# Mutations in a minibinder designed against a bleomycin resistance protein

The binder covered a surface of a bacterial bleomycin resistance protein made mostly of loops, with a few strand residues among them. All structures and outcomes below were computed, and none was tested by experiment.

Target sequence: MNGSGAPPRSGWANMVSELHVADLDASLSFWCGILGFAIAYQRSAERFAYLEHPEGHQIMLCQRHGRFETGPMTYPLGQGVMFQIYLASIEAPLAAIADRAWPLYQQPGEVWRRTGDCESGQREFFVQDPDGYLIMVAEKIGERPLAAG

Starting binder sequence: GVLEAFEQFLEDMDAQFERMLQDFIERKESGENEDETFEDFLANFASFFRVHLEGFIANAKLDANPEELEILREIARAYGLA

A model of the two together, with the target as the first chain:
Amino acid sequence: MNGSGAPPRSGWANMVSELHVADLDASLSFWCGILGFAIAYQRSAERFAYLEHPEGHQIMLCQRHGRFETGPMTYPLGQGVMFQIYLASIEAPLAAIADRAWPLYQQPGEVWRRTGDCESGQREFFVQDPDGYLIMVAEKIGERPLAAG
Amino acid sequence: GVLEAFEQFLEDMDAQFERMLQDFIERKESGENEDETFEDFLANFASFFRVHLEGFIANAKLDANPEELEILREIARAYGLA
């Protein structure tokens, strides 16, 4: 049933981005098929979908209609913005990427960054959606002490 | 215009090629991609170029006048997308 669904099961997030996209079907294929989101609800006649990941992340996709475009919409979209998505594991999105031969912006890598009294580690990769919106997808791999002096 | 935007897109793809090549070289030097060949790298960049060109065209079409739409069709044809 078009224009149906339910509010996000995690409850409404306090902040949710709405991405304006050239082709909603292509965006849904990426965000759902690769990153594992599902449509919580949609308004198909308006070319709008509210997405929720099983781990609770939320985002909105709306096909471009000109309203709220504050300047030129020059590809790649989202200049100056990066979305950072933590998942329990990055392996499922990487498998989906490989299955579709979808390009990565940056290959998976392990990074450790100082966070106060320790270092926090994650495996992360970077990918762009069909409109060029940049996403870091990461899994946390633990914390370790700073090197003893 | 559309041709100027396409020129910028190509310059961006050149920059991305250099970034991806540098990453490939660094991973080879560190031993992190012993099975990945240079041909694999080129195929990955070809896929990157194709997906991003599709995104460029899809977005440019939404703002294009009829003359610009024809230019975009020519670009798509030249790169095997149409």
């Amino acid at each position: 049933m078009n224009g149906s669904g339910a509010p996000p099961r995690s409850g409404w997030a306090n902040m949710v981005s709405e991405l304006h996209v050239a082709d909603l079907d292509a965006s849904l294929s990426f965000w759902c098929g690769i990153l594992g989101f599902a449509i919580a609800y949609q308004r198909s006649a308006e070319r709008f979908a509210y997405l929720e990941h099983p781990e609770g992340h939320q985002i909105m996709l709306c096909q471009r209609h000109g309203r709220f475009e504050t300047g030129p919409m020059t590809y790649p979209l989202g200049q100056g913005v990066m979305f950072q998505i933590y998942l329990a594991s990055i392996e499922a999105p990487l498998a989906a990427i490989a299955d579709r031969a979808w390009p990565l912006y940056q290959q998976p890598g392990e990074v450790w960054r100082r966070t106060g009294d320790c270092e926090s580690g994650q495996r992360e990769f970077f990918v762009q959606d069909p409109d060029g919106y940049l996403i870091m997808v990461a899994e946390k791999i633990g914390e370790r002490p700073l090197a003893a002096g | 215009g559309v041709l100027e935007a396409f020129e910028q897109f190509l310059e961006d793809m050149d920059a991305q090629f250099e970034r991806m090549l540098q990453d490939f070289i660094e991973r080879k030097e560190s031993g992190e991609n012993e099975d990945e060949t240079f041909e694999d790298f080129l195929a990955n960049f070809a896929s990157f170029f194709r997906v991003h060109l599709e995104g460029f065209i899809a977005n440019a079409k939404l703002d294009a006048n009829p003359e610009e739409l024809e230019i975009l069709r020519e670009i798509a044809r030249a790169y095997g997308l149409a």

The 82-residue binder met this surface with its first two helices. Each variant was made from the incumbent, the best design so far, and compared with it. All mutations were in the binder.

## 1. Positions 23, 52 and 58

This variant changed D to E at position 23, H to F at 52 and A to Q at 58. H52, in helix 2, had packed and hydrogen-bonded with target Y75 and Q128, while D23 and A58 grazed target Q107 and A22, respectively. The variant was predicted to underperform the incumbent by far. The binder shifted, F52 lay against target P103 and Q128, and E23 and Q58 found no steady partner. Losing the histidine's hydrogen bonds may have contributed.

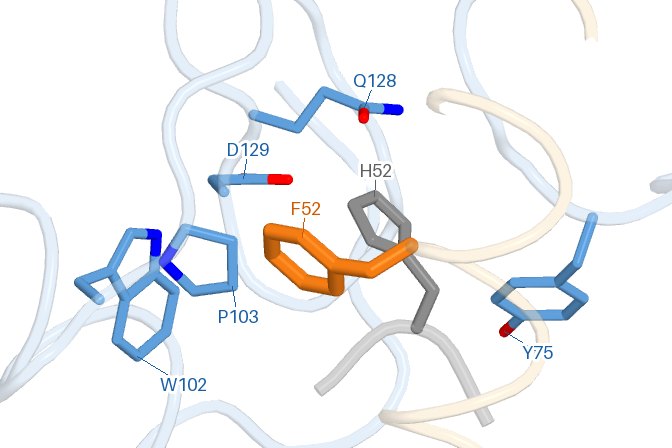
H to F at position 52 near target Y75, P103 and Q128, with the old side chain gray, the new one orange and target residues blue. Only one of the repeated predictions is pictured each time, with dashes for its possible hydrogen bonds; the text goes by what most predictions agree on, which may be fewer bonds.

## 2. Positions 19, 27 and 56

The mutations were R to H at position 19, R to L at 27 and F to E at 56. The old residues had rested on target Y105, Q107 and Y75, respectively. With these changes, predicted affinity fell. H19 and L27 lost their hold, while E56 still met target Y75, plausibly a poorer partner for a carboxylate than for an aromatic ring.

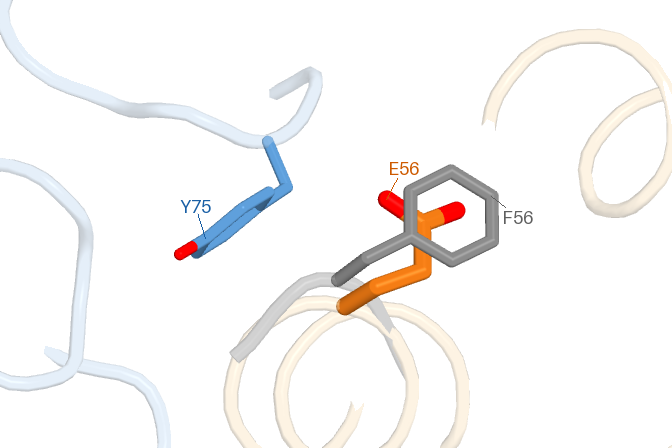
F to E at position 56 beside target Y75.

## 3. Positions 56 and 59

Consider F to L at position 56 with N to S at 59. F56 had leaned on target Y75, and N59 had hydrogen-bonded to target R64 and D131 and touched Y75 and L77. The pair left predicted binding about the same. L56 kept its contact, but S59 only brushed the target. New contacts from binder N44, S47 and F48 to the target's P103–Y105 loop may have compensated.

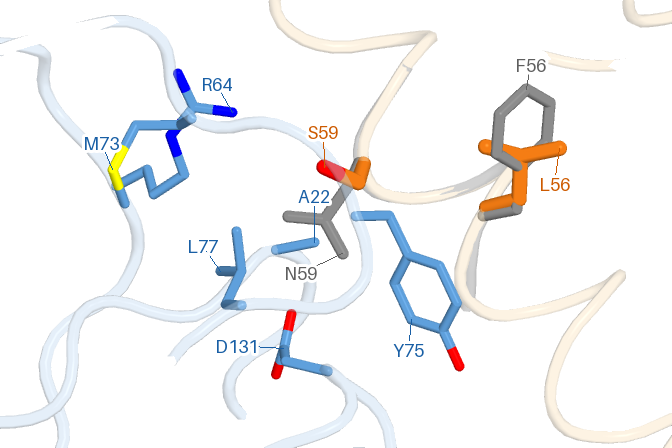
N to S at position 59 and F to L at 56, with target R64, Y75 and D131.

## 4. Positions 52 and 62

Here H became K at position 52, and L became F at 62. H52 had bonded to target Y75 and Q128, and L62 had covered target A22 and R64. The binder bearing both did far worse than the incumbent in the prediction. K52 still touched Y75 but hydrogen-bonded only to Q128, and F62 met target R64 and H65. Confining a charge within the interface may have been costly.

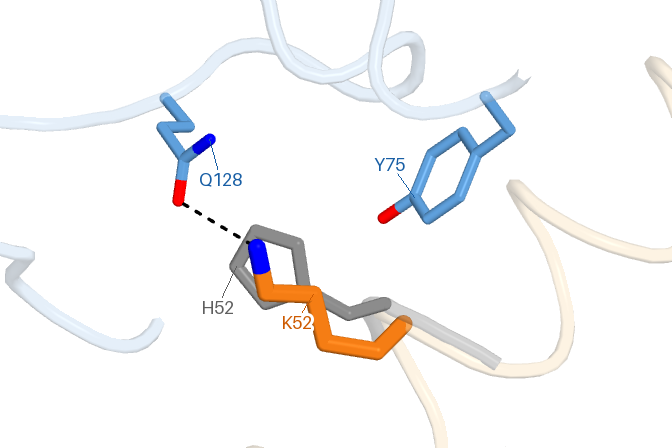
H to K at position 52, with target Y75 and Q128.

## 5. Positions 62 and 73

This variant paired L to F at position 62 with R to E at 73. L62 had contacted target A22 and R64, whereas R73, in helix 3, had no steady partner. Predicted affinity rose, and the variant became the incumbent. F62 spread across target R64, H65 and G66, binder N44, S47 and F48 gained contacts with the target's P103–Y105 loop, and E73 stayed off the interface. A broad ring probably suited this patch, though E73 may also have mattered. By inference, K52 was the liability in variant 4.

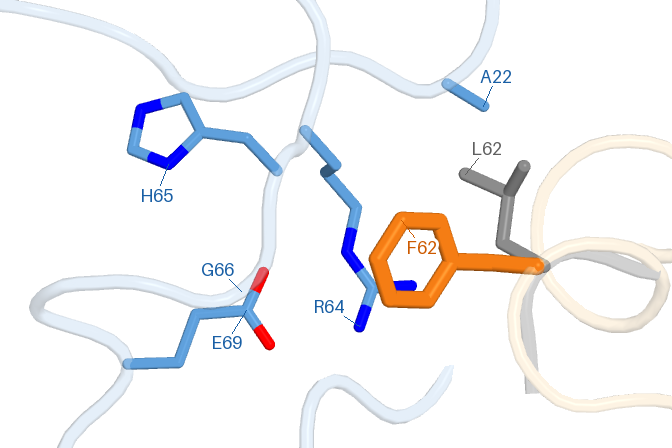
L to F at position 62, with target A22, R64, H65 and G66.

## 6. Positions 19 and 58

Next came R to D at position 19 and A to M at 58. R19 had lain against target Y105 and hydrogen-bonded to its backbone, while A58 skimmed target A22. Together they greatly worsened predicted binding. D19 made no lasting contact, binder F48 also left Y105, and M58 merely grazed target A22, D23 and P130. Uncovering Y105 without a replacement was a plausible cause.

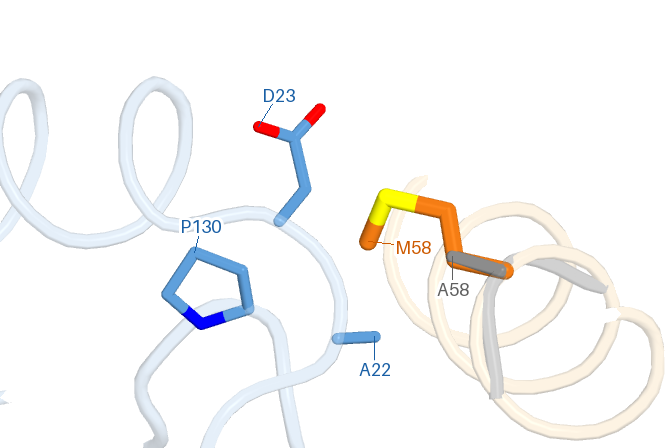
A to M at position 58, with target A22, D23 and P130.

## 7. Positions 48, 52 and 66

The changes were F to I at position 48, H to L at 52 and P to E at 66. F48 had touched target P103 and Y105, H52 had bonded to target Y75 and Q128, and P66, in helix 3, had no stable contact. This binder was predicted to outperform the incumbent and replaced it.

I48 kept P103, L52 settled against target Y75 and P76, and E66 remained unengaged. In helix 1, R19 and R27 let go, while F9 met target Y75 and Q16 lay against target Y105 and hydrogen-bonded to Q128. Aliphatic side chains probably suited the target's prolines, with Q16 taking over the histidine's bond to Q128, but no mutation was tested alone.

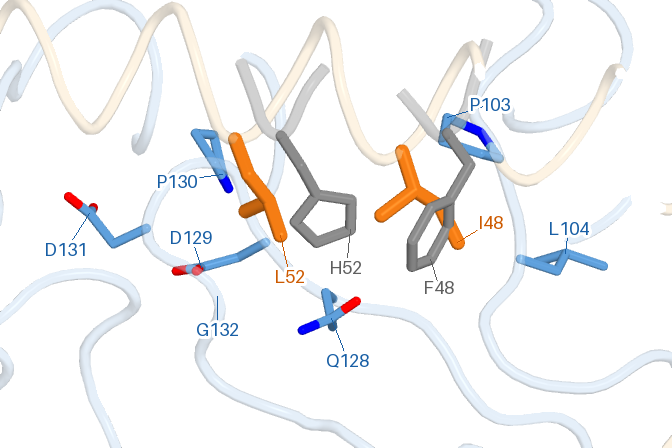
H to L at position 52 and F to I at 48, with target P103 and Q128–G132.

## 8. Positions 52 and 56

This variant carried L to R at position 52 and F to L at 56. Both old residues had contacted target Y75, and L52 also P76. Predicted affinity fell steeply. R52 hydrogen-bonded to Y75 and L56 still touched it, but the binder moved, and its F9 and Q16 lost their contacts. Since L56 was tolerated in variant 3, the long, charged arginine was the likelier cause.

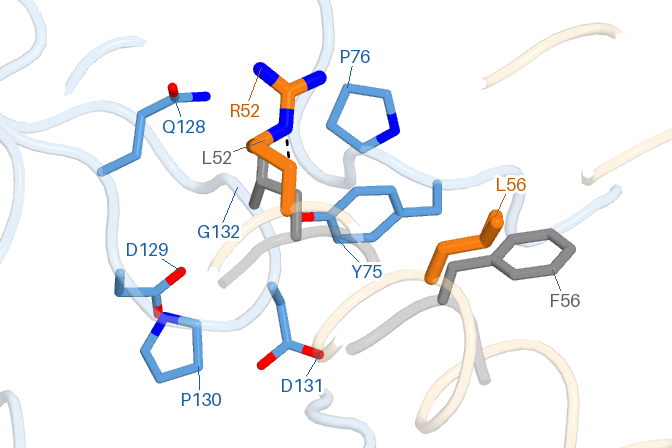
L to R at position 52 and F to L at 56, with target Y75, P76 and Q128.

## 9. Positions 16 and 36

Consider Q to N at position 16 and E to D at 36. Q16 had engaged target Y105 and Q128, and E36, in a binder loop, had brushed target Q107. These shortenings made predicted binding much worse. D36 still brushed Q107, but N16 held neither partner, and binder M20 lost its contact with target Y105. Asparagine keeps the amide but lacks a methylene, so it probably could not reach.

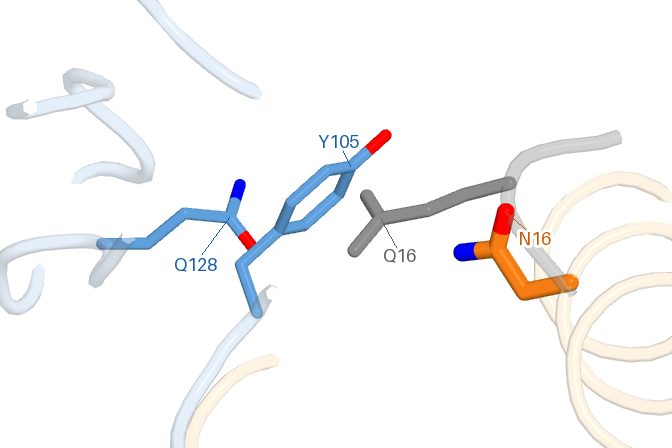
Q to N at position 16, with target Y105 and Q128.

## 10. Positions 47, 52 and 58

The mutations were S to K at position 47, L to K at 52 and A to P at 58, all in helix 2. S47 had touched target P103, L52 had covered Y75 and P76, and A58 had grazed A22 and D23. The variant fell far short of the incumbent in the prediction. The binder was displaced, K47 met target A101, K52 made only glancing contacts, and binder Q16 and M20 left target Y105. Charge at 52 again looked unfavorable, and proline may have distorted the helix.

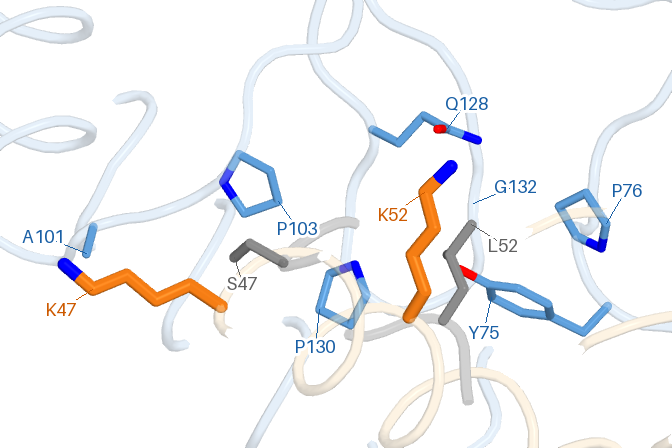
L to K at position 52 and S to K at 47, with target Y75, P76, A101 and P103.

## 11. Positions 9, 12 and 47

Here F became D at position 9, D became E at 12, and S became T at 47. F9 had rested on target Y75, D12 had skimmed Y75 and P76, and S47 had met P103. With these mutations, predicted affinity dropped sharply. D9 still touched Y75 and hydrogen-bonded to its backbone, while E12 and T47 behaved much like their predecessors. The new bond probably did not repay the loss of a hydrophobic ring.

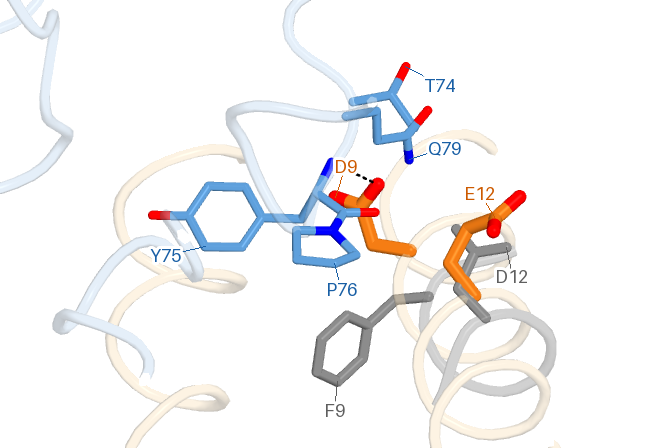
F to D at position 9 and D to E at 12, with target T74, Y75 and P76.

## 12. Positions 12 and 52

Next came D to N at position 12 and L to I at 52. D12 had lightly touched target Y75 and P76, and L52 had sat against both. The pair improved predicted binding and gave a new incumbent. N12 hydrogen-bonded to the Y75 backbone, as did the backbone of binder G55, while I52 and binder M13 met target P76. Unlike aspartate, asparagine can donate a side-chain hydrogen bond and carries no charge, which may have suited this loop.

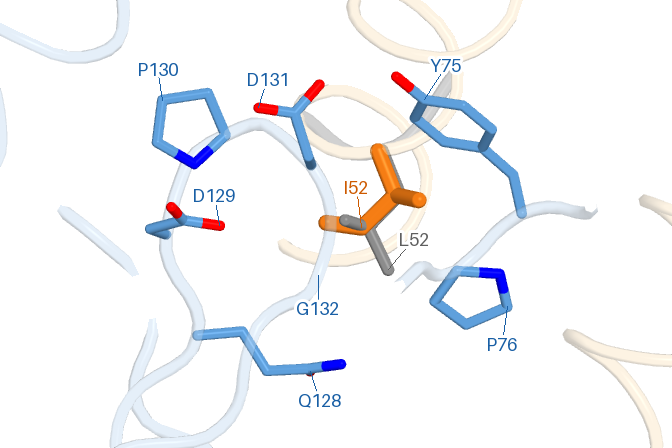
L to I at position 52, with target Y75, P76 and Q128.

## 13. Positions 9, 20 and 56

The changes were F to P at position 9, M to F at 20 and F to L at 56. Both phenylalanines had flanked target Y75, and M20 had lain on target Y105. This binder was predicted to underperform the incumbent severely. It could not be placed reliably on the target, so contacts offered no explanation. Proline may have disrupted helix 1 just as both rings were withdrawn from Y75.

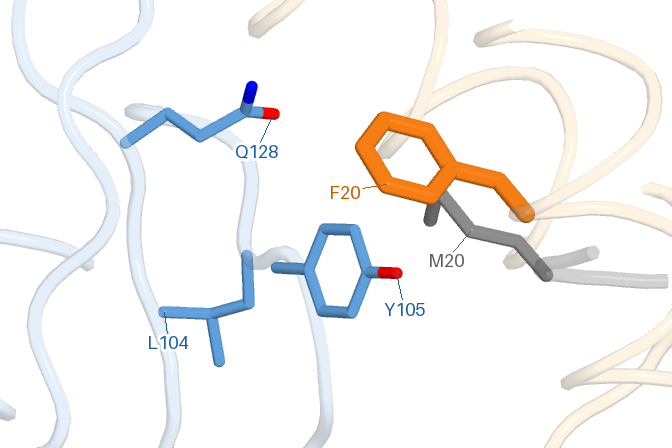
M to F at position 20 near target L104, Y105 and Q128, with the variant laid onto the earlier design's pose.

## 14. Positions 9 and 52

This variant combined F to Y at position 9 with I to L at 52, where the old residues had contacted target Y75 and P76, respectively. Predicted affinity held about steady, and the incumbent was kept. Both new residues preserved those contacts. Leucine and isoleucine thus seemed interchangeable here, pointing to N12 as the likelier source of the gain in variant 12.

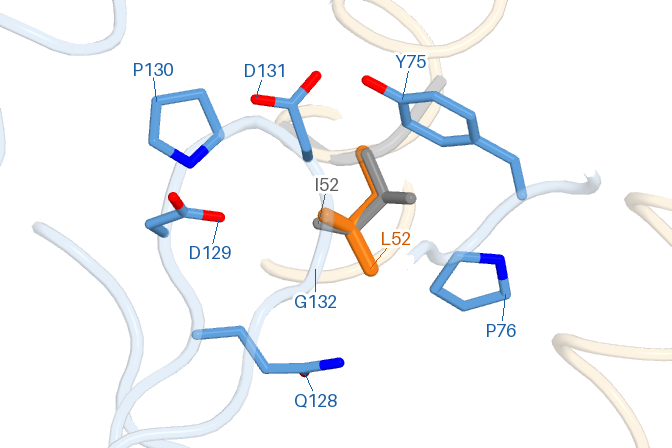
I to L at position 52, with target Y75 and P76.

## 15. Positions 16, 36 and 59

Consider Q to L at position 16, E to A at 36 and N to E at 59. Q16 had engaged target Y105 and Q128, E36 had grazed Q107, and N59 had hydrogen-bonded to R64 and touched Y75. The combination greatly worsened predicted binding. E59 formed a salt bridge with target R64 and a hydrogen bond with Y75, but A36 lost contact and L16 only skimmed Y105. As in variant 9, losing the bond to Q128 was a plausible cause.

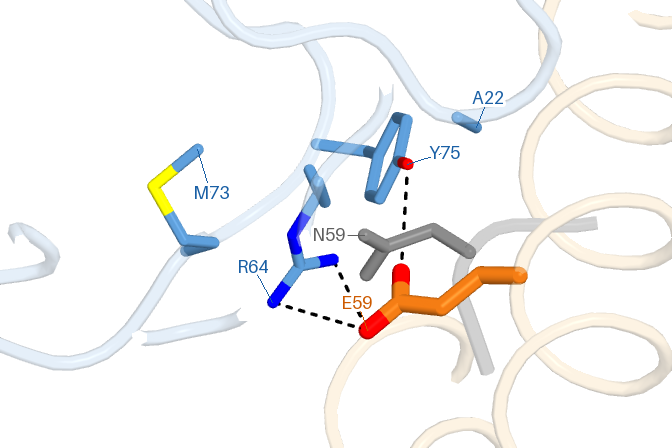
N to E at position 59, with target R64 and Y75.

## 16. Positions 44 and 56

The mutations were N to R at position 44 and F to W at 56. N44 had touched target P103 and hydrogen-bonded to the L104 backbone, while F56 lay against target Y75. The variant performed like the incumbent in the prediction and was not retained. R44 bonded to the backbone of target L104 and Y105, and W56 stayed on Y75. Both apparently filled the old roles without adding much.

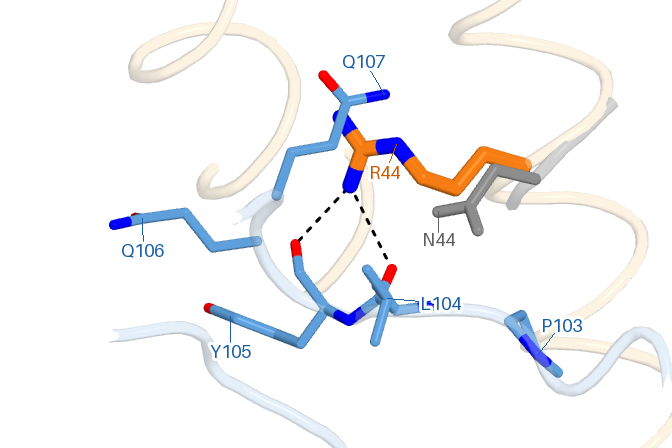
N to R at position 44, with target P103–Q107.

## 17. Positions 44 and 59

Here N became D at positions 44 and 59. The asparagines had hydrogen-bonded to the target's L104 backbone and to its R64, respectively. With both replaced, predicted affinity fell. D44 bonded to target Q107 instead, and D59 formed a salt bridge with R64, but binder F62 left R64 and binder G55 lost its bond to target Y75. The salt bridge apparently did not offset these losses.

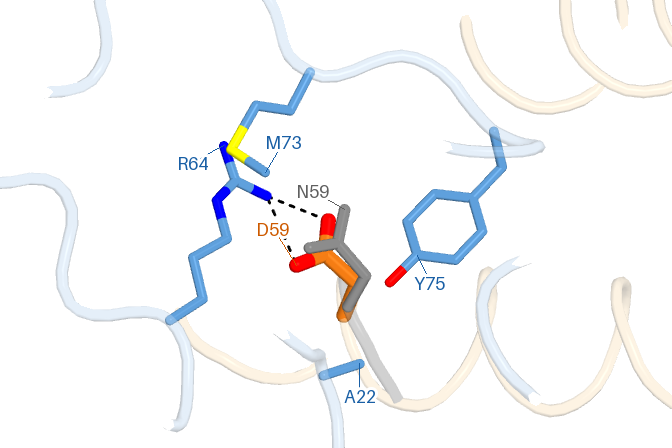
N to D at position 59, with target R64 and Y75.

## What the predictions favor

The best design was variant 12, predicted to bind far better than the start and with a confidently modelled interface. It carried N12, I48, I52, F62, E66 and E73 in place of the original residues.

Final binder sequence: GVLEAFEQFLENMDAQFERMLQDFIERKESGENEDETFEDFLANFASIFRVILEGFIANAKFDANEEELEILEEIARAYGLA

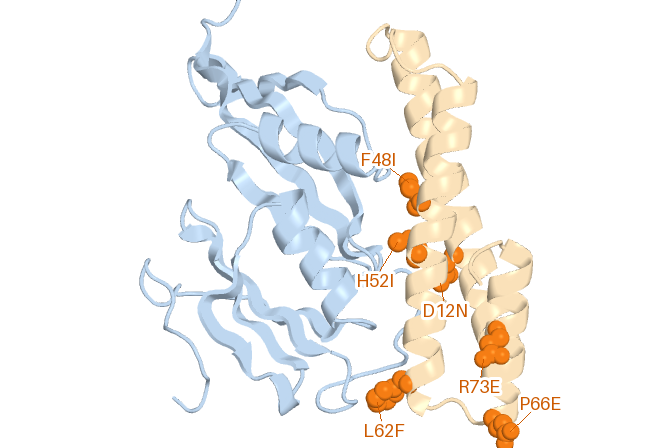
The final complex, with the target pale blue, the binder pale orange and side chains that differ from the start as orange spheres.

Around target Y75 and P76, the predictions favored hydrophobic cover: an aromatic ring at binder position 9, a large nonpolar residue at 56, and leucine or isoleucine at 52, joined by M13. Along target W102–Y105, binder M20, S47, I48 and V51 supplied packing, while F62 covered target R64 and H65.

The favored polar contacts came from neutral amides: binder N12 to the target's Y75 backbone, Q16 to Q128, N44 to the L104 backbone and N59 to R64. Arginine at 44 and serine at 59 were also tolerated.

The predictions disfavored lysine or arginine at 52, acidic residues at 9, 44, 56 or 59, replacement of Q16, and proline at 9 or 58. Because every variant combined mutations, these preferences remained inferences.